# Shaping a minibinder for ribosomal protein bS6

The target is bS6, a protein of the small ribosomal subunit, from an unclassified Caldilineaceae bacterium. Its binding site is mostly a sheet of strands, with nonpolar patches among charged side chains and a loop alongside.

Target sequence: MGRVQTRGRSGGLMSADTRTYELVYVLPPELRDLELENAHQEVLQVIDRNDGKIVFENSWGIRKLAYPIDKKTEGHYTMLHIDLDPSKVVDVERLLNLSENVMRYLIIRDPVA

Starting 83-residue binder: MKSKKELAEEFVEEIERLKREGNEEGMRETTKNFLKEVRPGLSDKEIDEIVKEFIDELRKYYGDPEEFRNAILYFLIQYGVFK

The two are predicted to dock like this:
Amino acid sequence: MGRVQTRGRSGGLMSADTRTYELVYVLPPELRDLELENAHQEVLQVIDRNDGKIVFENSWGIRKLAYPIDKKTEGHYTMLHIDLDPSKVVDVERLLNLSENVMRYLIIRDPVA
Amino acid sequence: MKSKKELAEEFVEEIERLKREGNEEGMRETTKNFLKEVRPGLSDKEIDEIVKEFIDELRKYYGDPEEFRNAILYFLIQYGVFK
């Protein structure tokens, strides 16, 4: 019984076929404070609208880009562990591709799940 | 044609397997082959430099599976063909 989060979170339990994924995304380096938080929340809303649950969030902070994107050489990196129905991964990818603030993302299956 | 997610999952799985086997030369070759596939414009010299730097970084985390995996994910998002 060592879990910090309660089993009362219903999103993952309401979706019987969820798997855990790792999502890393990069936001523009010039975003600050509220703008950065709003861009971050936009990504979380993409996940939530597809019935995903955020299990864990880890900010990697500002990190460089090996290849500049729109002349930017760095960005804000965030890594999430999410519970998501595998059939919804394509929808999440589609929405992230449409997001103007998401410079780059990677979503892969978490092997622990 | 493999999806970007499939390429990333295969790379991570292979690097972690090779680490468990103690096969660092395999990790170098796997990384070199990945870069040739996703970044065909890189010279052999550039690839060798990136591979050396990546393997040196991974060595720092051989005793820390979570950070080892984070280093792989950071590499993937730097050099992959993802959005």

All structures and binding outcomes here are computed, not measured. Each design changes the template, meaning the best binder so far, and is compared with it. Residues belong to the binder unless marked as the target's.

## Design 1: L73F, I77W, K83A

In helix 4, L73 and I77 both rest on target V24 and L106, while terminal K83 hydrogen-bonds to target backbone. What happens to predicted binding with these changes?

Result: It gets much weaker. No reliable bound arrangement emerges, so contacts cannot explain why, though the aromatic rings may be too bulky.

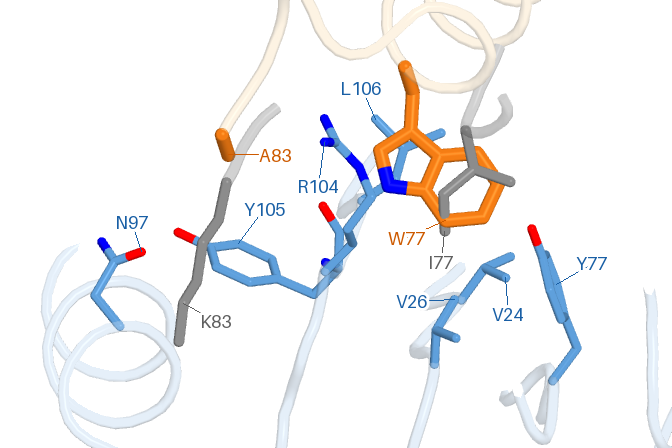
I77W and K83A near target V24, Y77 and R104, with old side chains gray, new ones orange and target residues blue. Throughout, dashed lines are the polar contacts of just the one model drawn; some don't hold up in repeat predictions, and the text doesn't count them.

## Design 2: Q78N, F82P

Q78, in helix 4, hydrogen-bonds to target K64, A66, Y77 and R104; loop residue F82 lies against target L106. Do these changes reduce predicted binding?

Result: No, they increase it, and this becomes the template. N78 keeps the bonds to target A66 and Y77, and P82 only grazes the target. V81 now covers target L106, and K5 pairs with target E93. Proline may help by stiffening the tail.

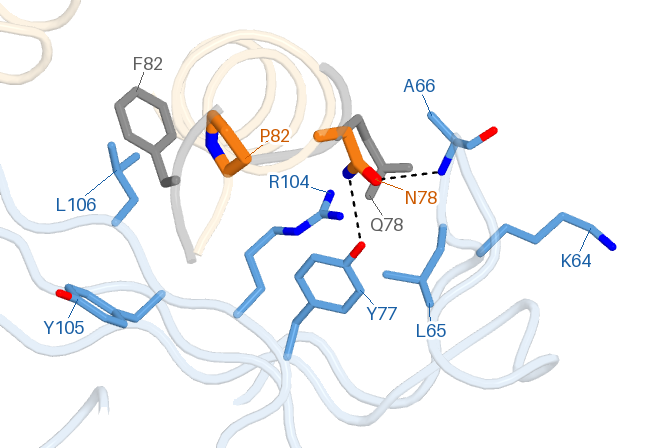
Q78N and F82P beside target A66, Y77 and L106.

## Design 3: K5R, V81I

K5, in helix 1, forms a salt bridge with target E93, and V81 leans on target L106. Would you keep this variant or drop it?

Result: Either way; predicted binding barely shifts, so the template stays. Both changes preserve the chemistry and contacts, and R5's added reach to target V89 and I107 brings no evident benefit.

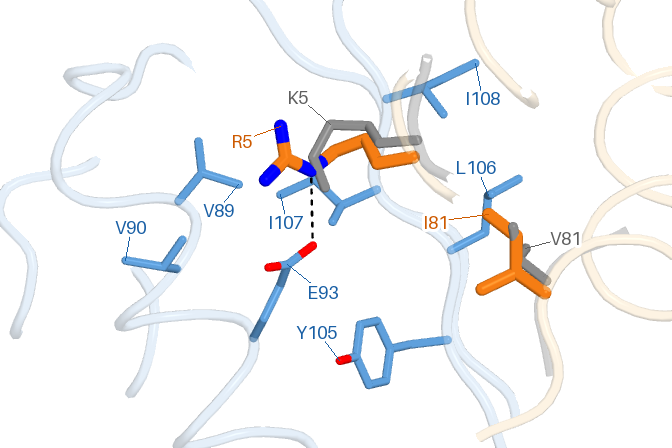
K5R and V81I with target V89, E93 and L106.

## Design 4: L73I, N78F, K83W

L73 touches target V24, N78 bonds to target A66 and Y77, and K83 bonds to target V102. Is this variant an upgrade or a downgrade?

Result: A large predicted downgrade. I73 adds target E22 and I108, W83 rests on target R104, and F78 spreads over target L65 and Y67. The extra packing may not repay the loss of asparagine's hydrogen bonds.

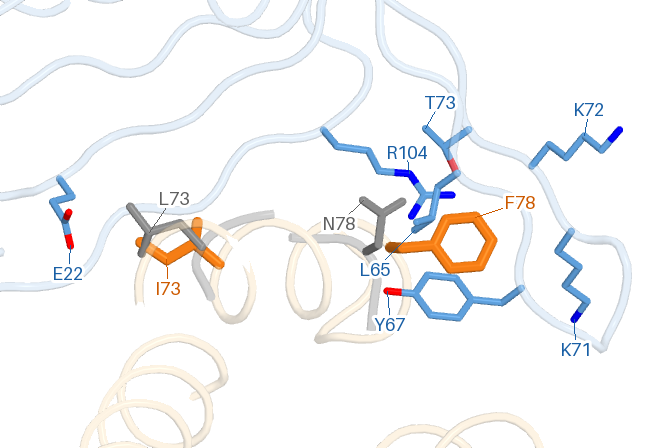
N78F and L73I near target E22, L65 and Y67.

## Design 5: N70Y, N78F, K83Y

N70, in helix 4, sits against target W60, while N78 and K83 hydrogen-bond to target backbone. Can these changes be regarded as beneficial?

Result: No, they are predicted to be very detrimental. Y70 gains a bond to target N58, but Y83 finds no lasting partner and F78 again forfeits the bonds to target A66 and Y77. That loop edge probably suits a polar group.

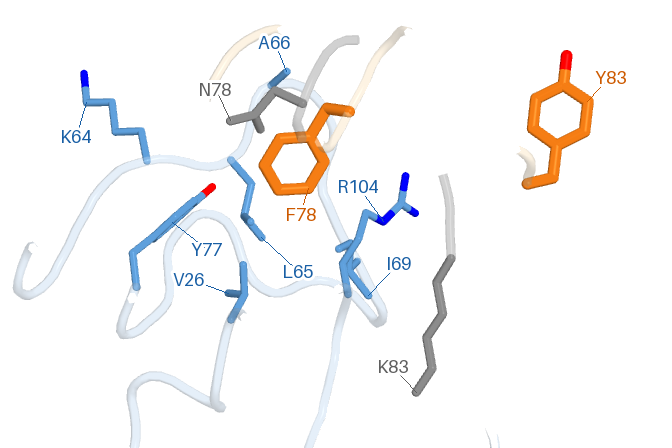
N78F and K83Y with target L65, A66 and R104.

## Design 6: E9M, R39L, N70L

E9, in helix 1, bonds to the backbone of target R109. Loop residue R39 lies on target Y67, near the like-charged target R104, and N70 meets target W60. How do these changes rate?

Result: Very harmful, by prediction. Packing survives, L70 reaches target M79 and the charge repulsion disappears. However, M9 loses the backbone bond, a plausible cost.

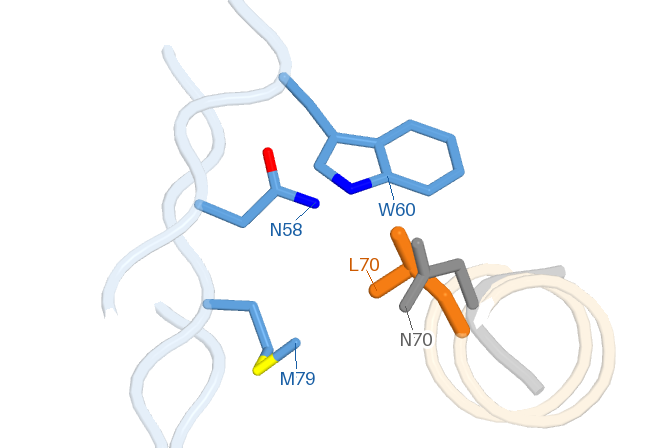
N70L beside target N58, W60 and M79.

## Design 7: Y74K, L76R

In helix 4, Y74 nestles against target W60, R63 and Y77 and bonds to the backbone of target K64. L76 covers target L106. What happens to predicted binding?

Result: It weakens sharply. K74 loses the bond and brings positive charge near target R63, while R76 sets a charged side chain against a nonpolar one. Either mismatch could be responsible.

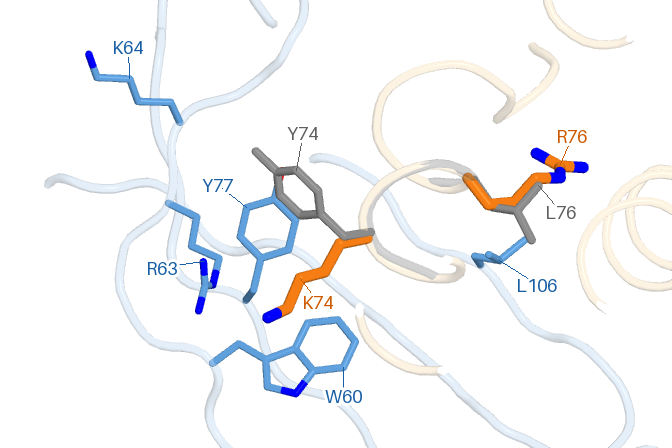
Y74K and L76R with target W60, R63 and L106.

## Design 8: K5Y, N70H, L73F

K5 pairs with target E93, N70 touches target W60, and L73 touches target V24. Do these changes reduce predicted binding?

Result: Yes, greatly. Y5 moves onto target Y21, H70 stays on target W60, and F73 spreads across the sheet. E9 loses its bond to target R109, suggesting that the added bulk displaces helix 1.

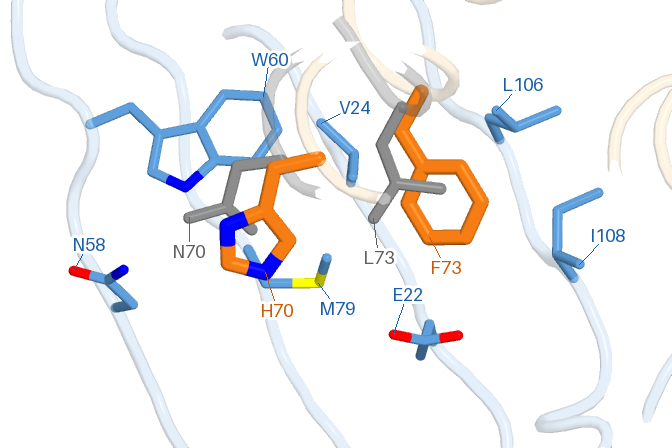
L73F and N70H over target V24, W60 and M79.

## Design 9: K5R, K19A

K5 supplies the salt bridge to target E93; K19, also in helix 1, has no persistent partner on the target. Keep this variant or drop it?

Result: Either way; predicted binding is about level, and the template stays. R5 preserves the bridge and A19 remains off the interface, which probably explains the indifference.

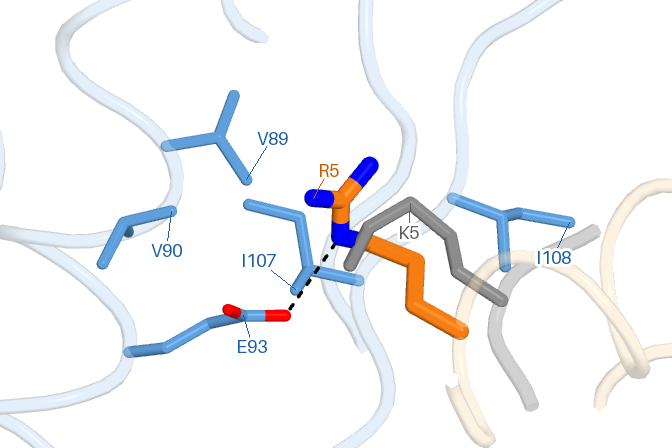
K5R near target V89, E93 and I107.

## Design 10: E9A, E13Q, Y74F

E9 and Y74 bond to the backbone at target R109 and K64, respectively, while E13 skims target P111. Upgrade or downgrade?

Result: A predicted downgrade. Q13 stays peripheral, A9 only brushes target I108, and F74 keeps the ring packing but lacks the hydroxyl. The lost backbone bonds are the likely cause.

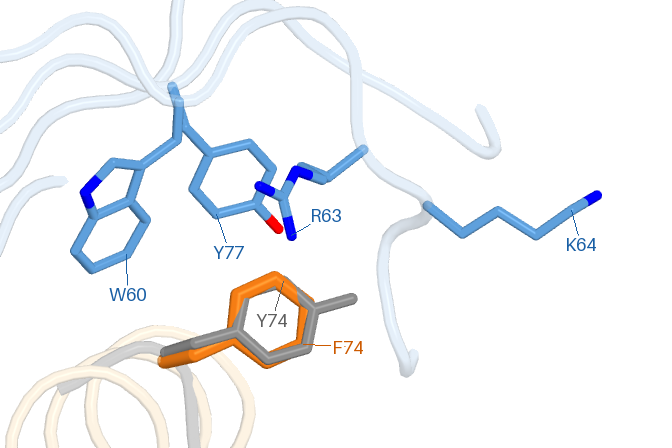
Y74F among target W60, R63, K64 and Y77.

## Design 11: V12L, L76H, K83R

V12, in helix 1, grazes target I108, L76 covers target L106, and K83 bonds to target V102. Are these changes beneficial?

Result: No, the predicted harm is large. L12 adds little, R83 makes only glancing contacts, and K5 loses its salt bridge. H76 still meets target L106, but its polar ring may suit that surface poorly.

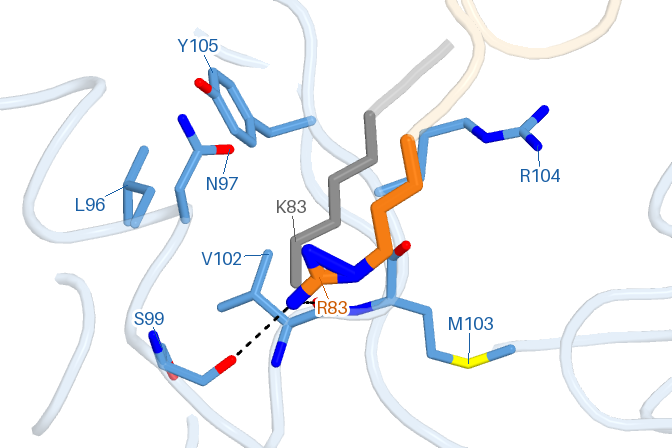
K83R near target N97, V102 and R104.

## Design 12: K5N, L73R

K5 pairs with target E93, and L73 sits on target V24. How would you rate these changes?

Result: Very harmful in the model. N5 keeps a hydrogen bond to target E93, and R73 gains a salt bridge with target E22. Burying charge beside target V24, W60 and M79 may cost more than that bridge returns.

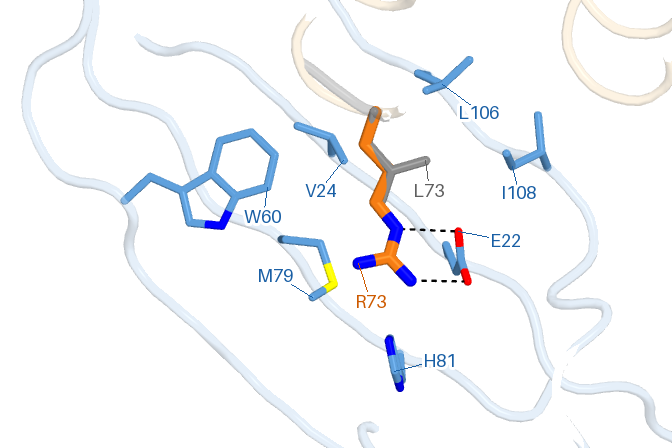
L73R among target E22, V24, W60 and M79.

## Design 13: K5L, E9T, V12S

Along helix 1, K5 pairs with target E93, E9 bonds to the backbone of target R109, and V12 skims target I108. What happens to predicted binding?

Result: It improves, giving a new template. L5 trades the salt bridge for packing on target Y21, I107 and R109. T9 keeps the backbone bond, and S12 stays marginal. Nonpolar packing beside a shorter polar anchor may seat the helix better.

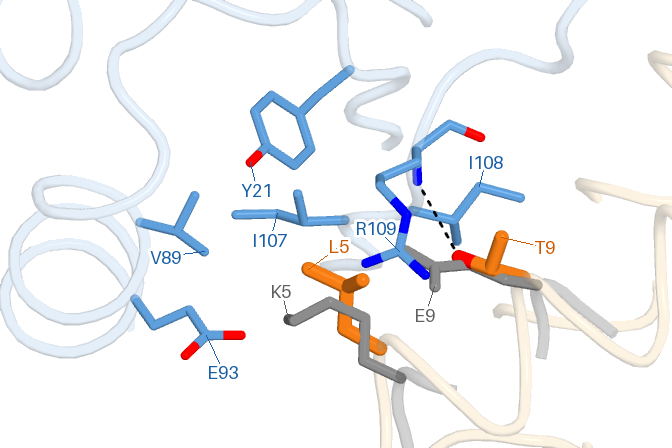
K5L and E9T with target Y21, I107 and R109.

## Design 14: L5V, E6L, K83L

L5 lies against target Y21, I107 and R109. E6 and K83 only brush target R109 and R104, respectively. Do these changes reduce predicted binding?

Result: No, it holds, and the template stays. V5 retains target I107, L6 makes no lasting contact, and L83 remains peripheral. New packing of A8 on target I108 may offset the smaller valine.

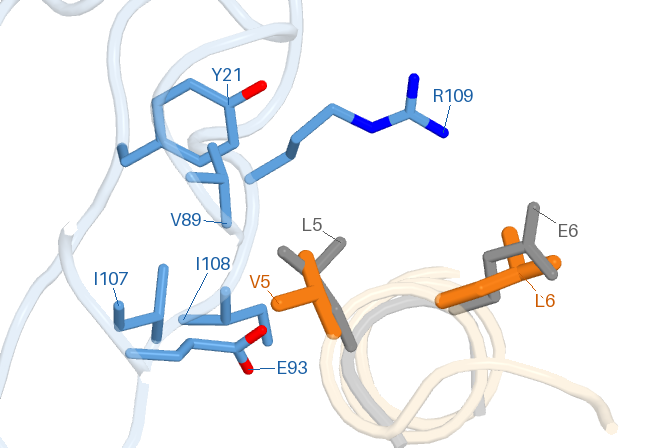
L5V and E6L near target Y21, I107 and R109.

## Design 15: T9G, S12T, L73F

T9 bonds to target R109, S12 skims target I108, and L73 now contacts target E22, V24, W60 and I108. Keep or drop?

Result: Drop it; predicted binding suffers badly. T12 stays marginal, G9 gives up the bond, and F73 loses target W60. A missing anchor and an ill-fitting ring could both contribute.

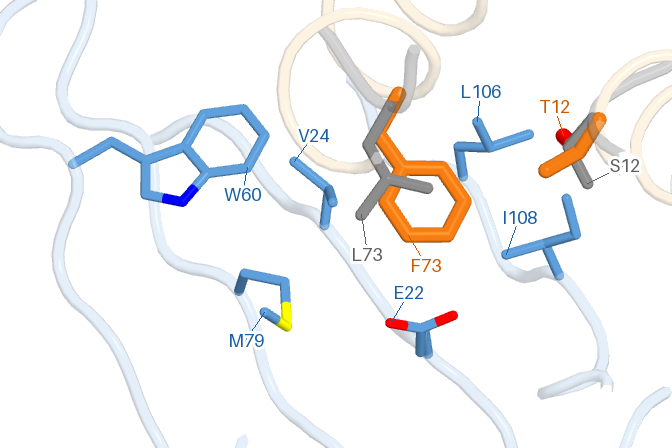
L73F and S12T with target V24, W60 and I108.

## Design 16: K4D, A8G, K83N

In helix 1, K4 has no stable target contact and A8 grazes target L106 and I108. K83 brushes target M103 and R104. Upgrade or downgrade?

Result: A predicted upgrade, and the next template. D4 and G8 contribute little direct contact, while N83 hydrogen-bonds to target R104. That bond is a plausible reason, though no variant isolates it.

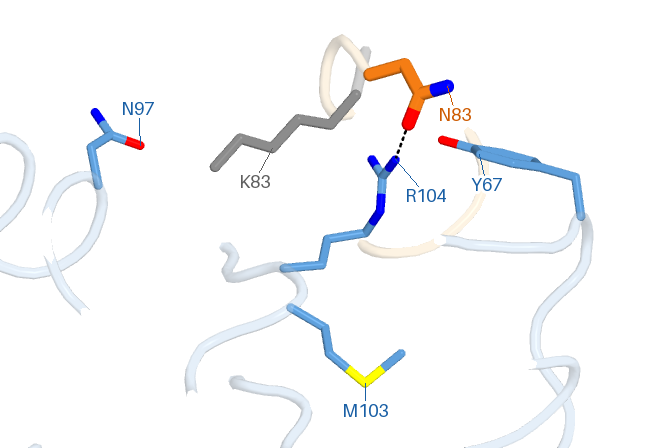
K83N beside target M103 and R104.

## Design 17: L5A, Y74F, I77R

L5 packs against target Y21 and I107, Y74 bonds to target K64, and I77 sits among target V24, Y77, R104 and L106. Are these changes beneficial?

Result: No, they are strongly detrimental in the prediction. A5 hardly reaches the target, and F74 loses its bond. R77 gains a backbone bond to target Y105 but brings like charge near target R104. All three could hurt.

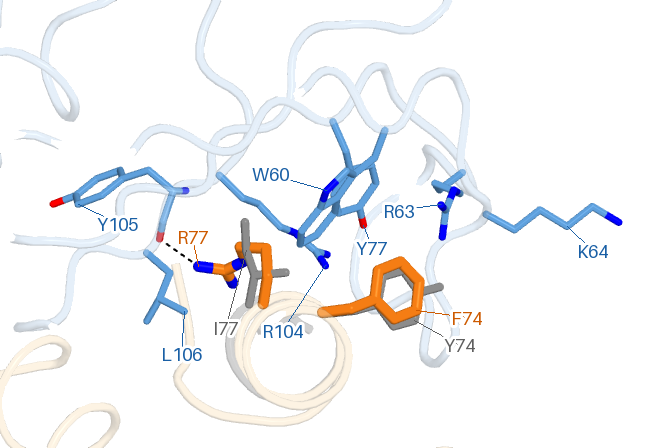
I77R and Y74F with target V24, K64 and R104.

## Design 18: R69N, V81L, N83D

R69, in helix 4, forms a salt bridge with target E22. V81 and N83 both bond to target R104, and V81 also covers target L106. How do these changes rate?

Result: Neutral, most likely, so the template stays. N69 hydrogen-bonds to target E22, L81 rests on target R104, and D83 only grazes it. The contacts don't clearly explain why the lost bonds cost so little.

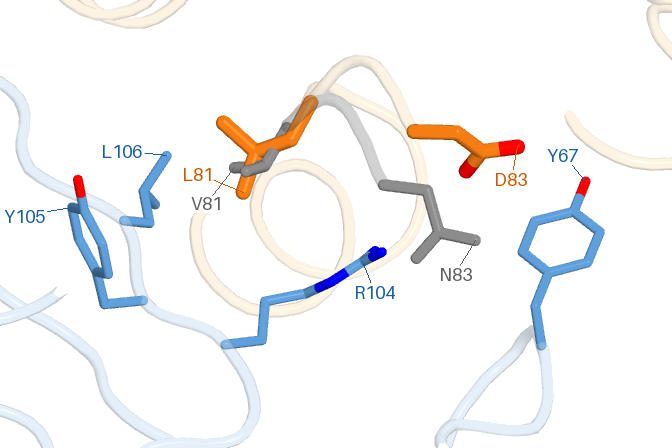
V81L and N83D near target R104 and L106.

## What this target wants

The best binder is design 16, predicted to bind far better than the start, with a confidently modelled interface. It carries K4D, K5L, A8G, E9T, V12S, Q78N, F82P and K83N.

Final sequence: MKSDLELGTEFSEEIERLKREGNEEGMRETTKNFLKEVRPGLSDKEIDEIVKEFIDELRKYYGDPEEFRNAILYFLINYGVPN

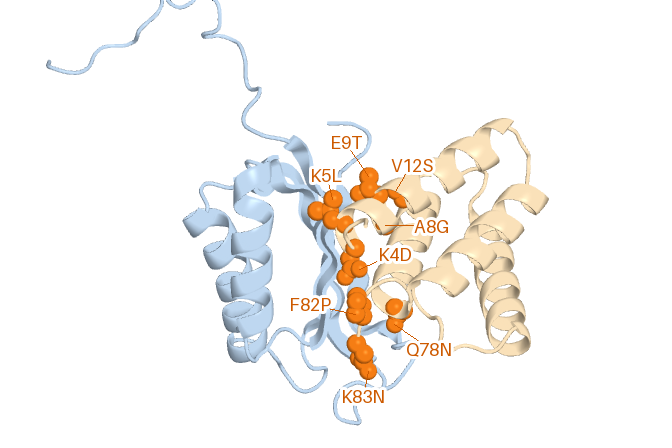
The final complex, target pale blue and binder pale orange, with side chains that differ from the start as orange spheres.

Since changes come in groups, single-position preferences are inferences. The predictions favor a helix 4 core of aliphatic L73, L76 and I77 over target V24 and L106. Beside it, they favor tyrosine at 74, packing on target W60 and bonding to target K64, and a small amide at 78 for target A66 and Y77.

On helix 1, they favor a medium nonpolar side chain at 5 against target I107 and a hydrogen-bonding one at 9 for the backbone of target R109. In the tail, proline at 82 and asparagine at 83 accompany gains, although 81 and 83 tolerate alternatives.

They disfavor aromatic rings at 73 and 78, replacing N70 with something larger, positive charge in the core, and trading the backbone hydrogen bonds of 9 and 74 for packing alone.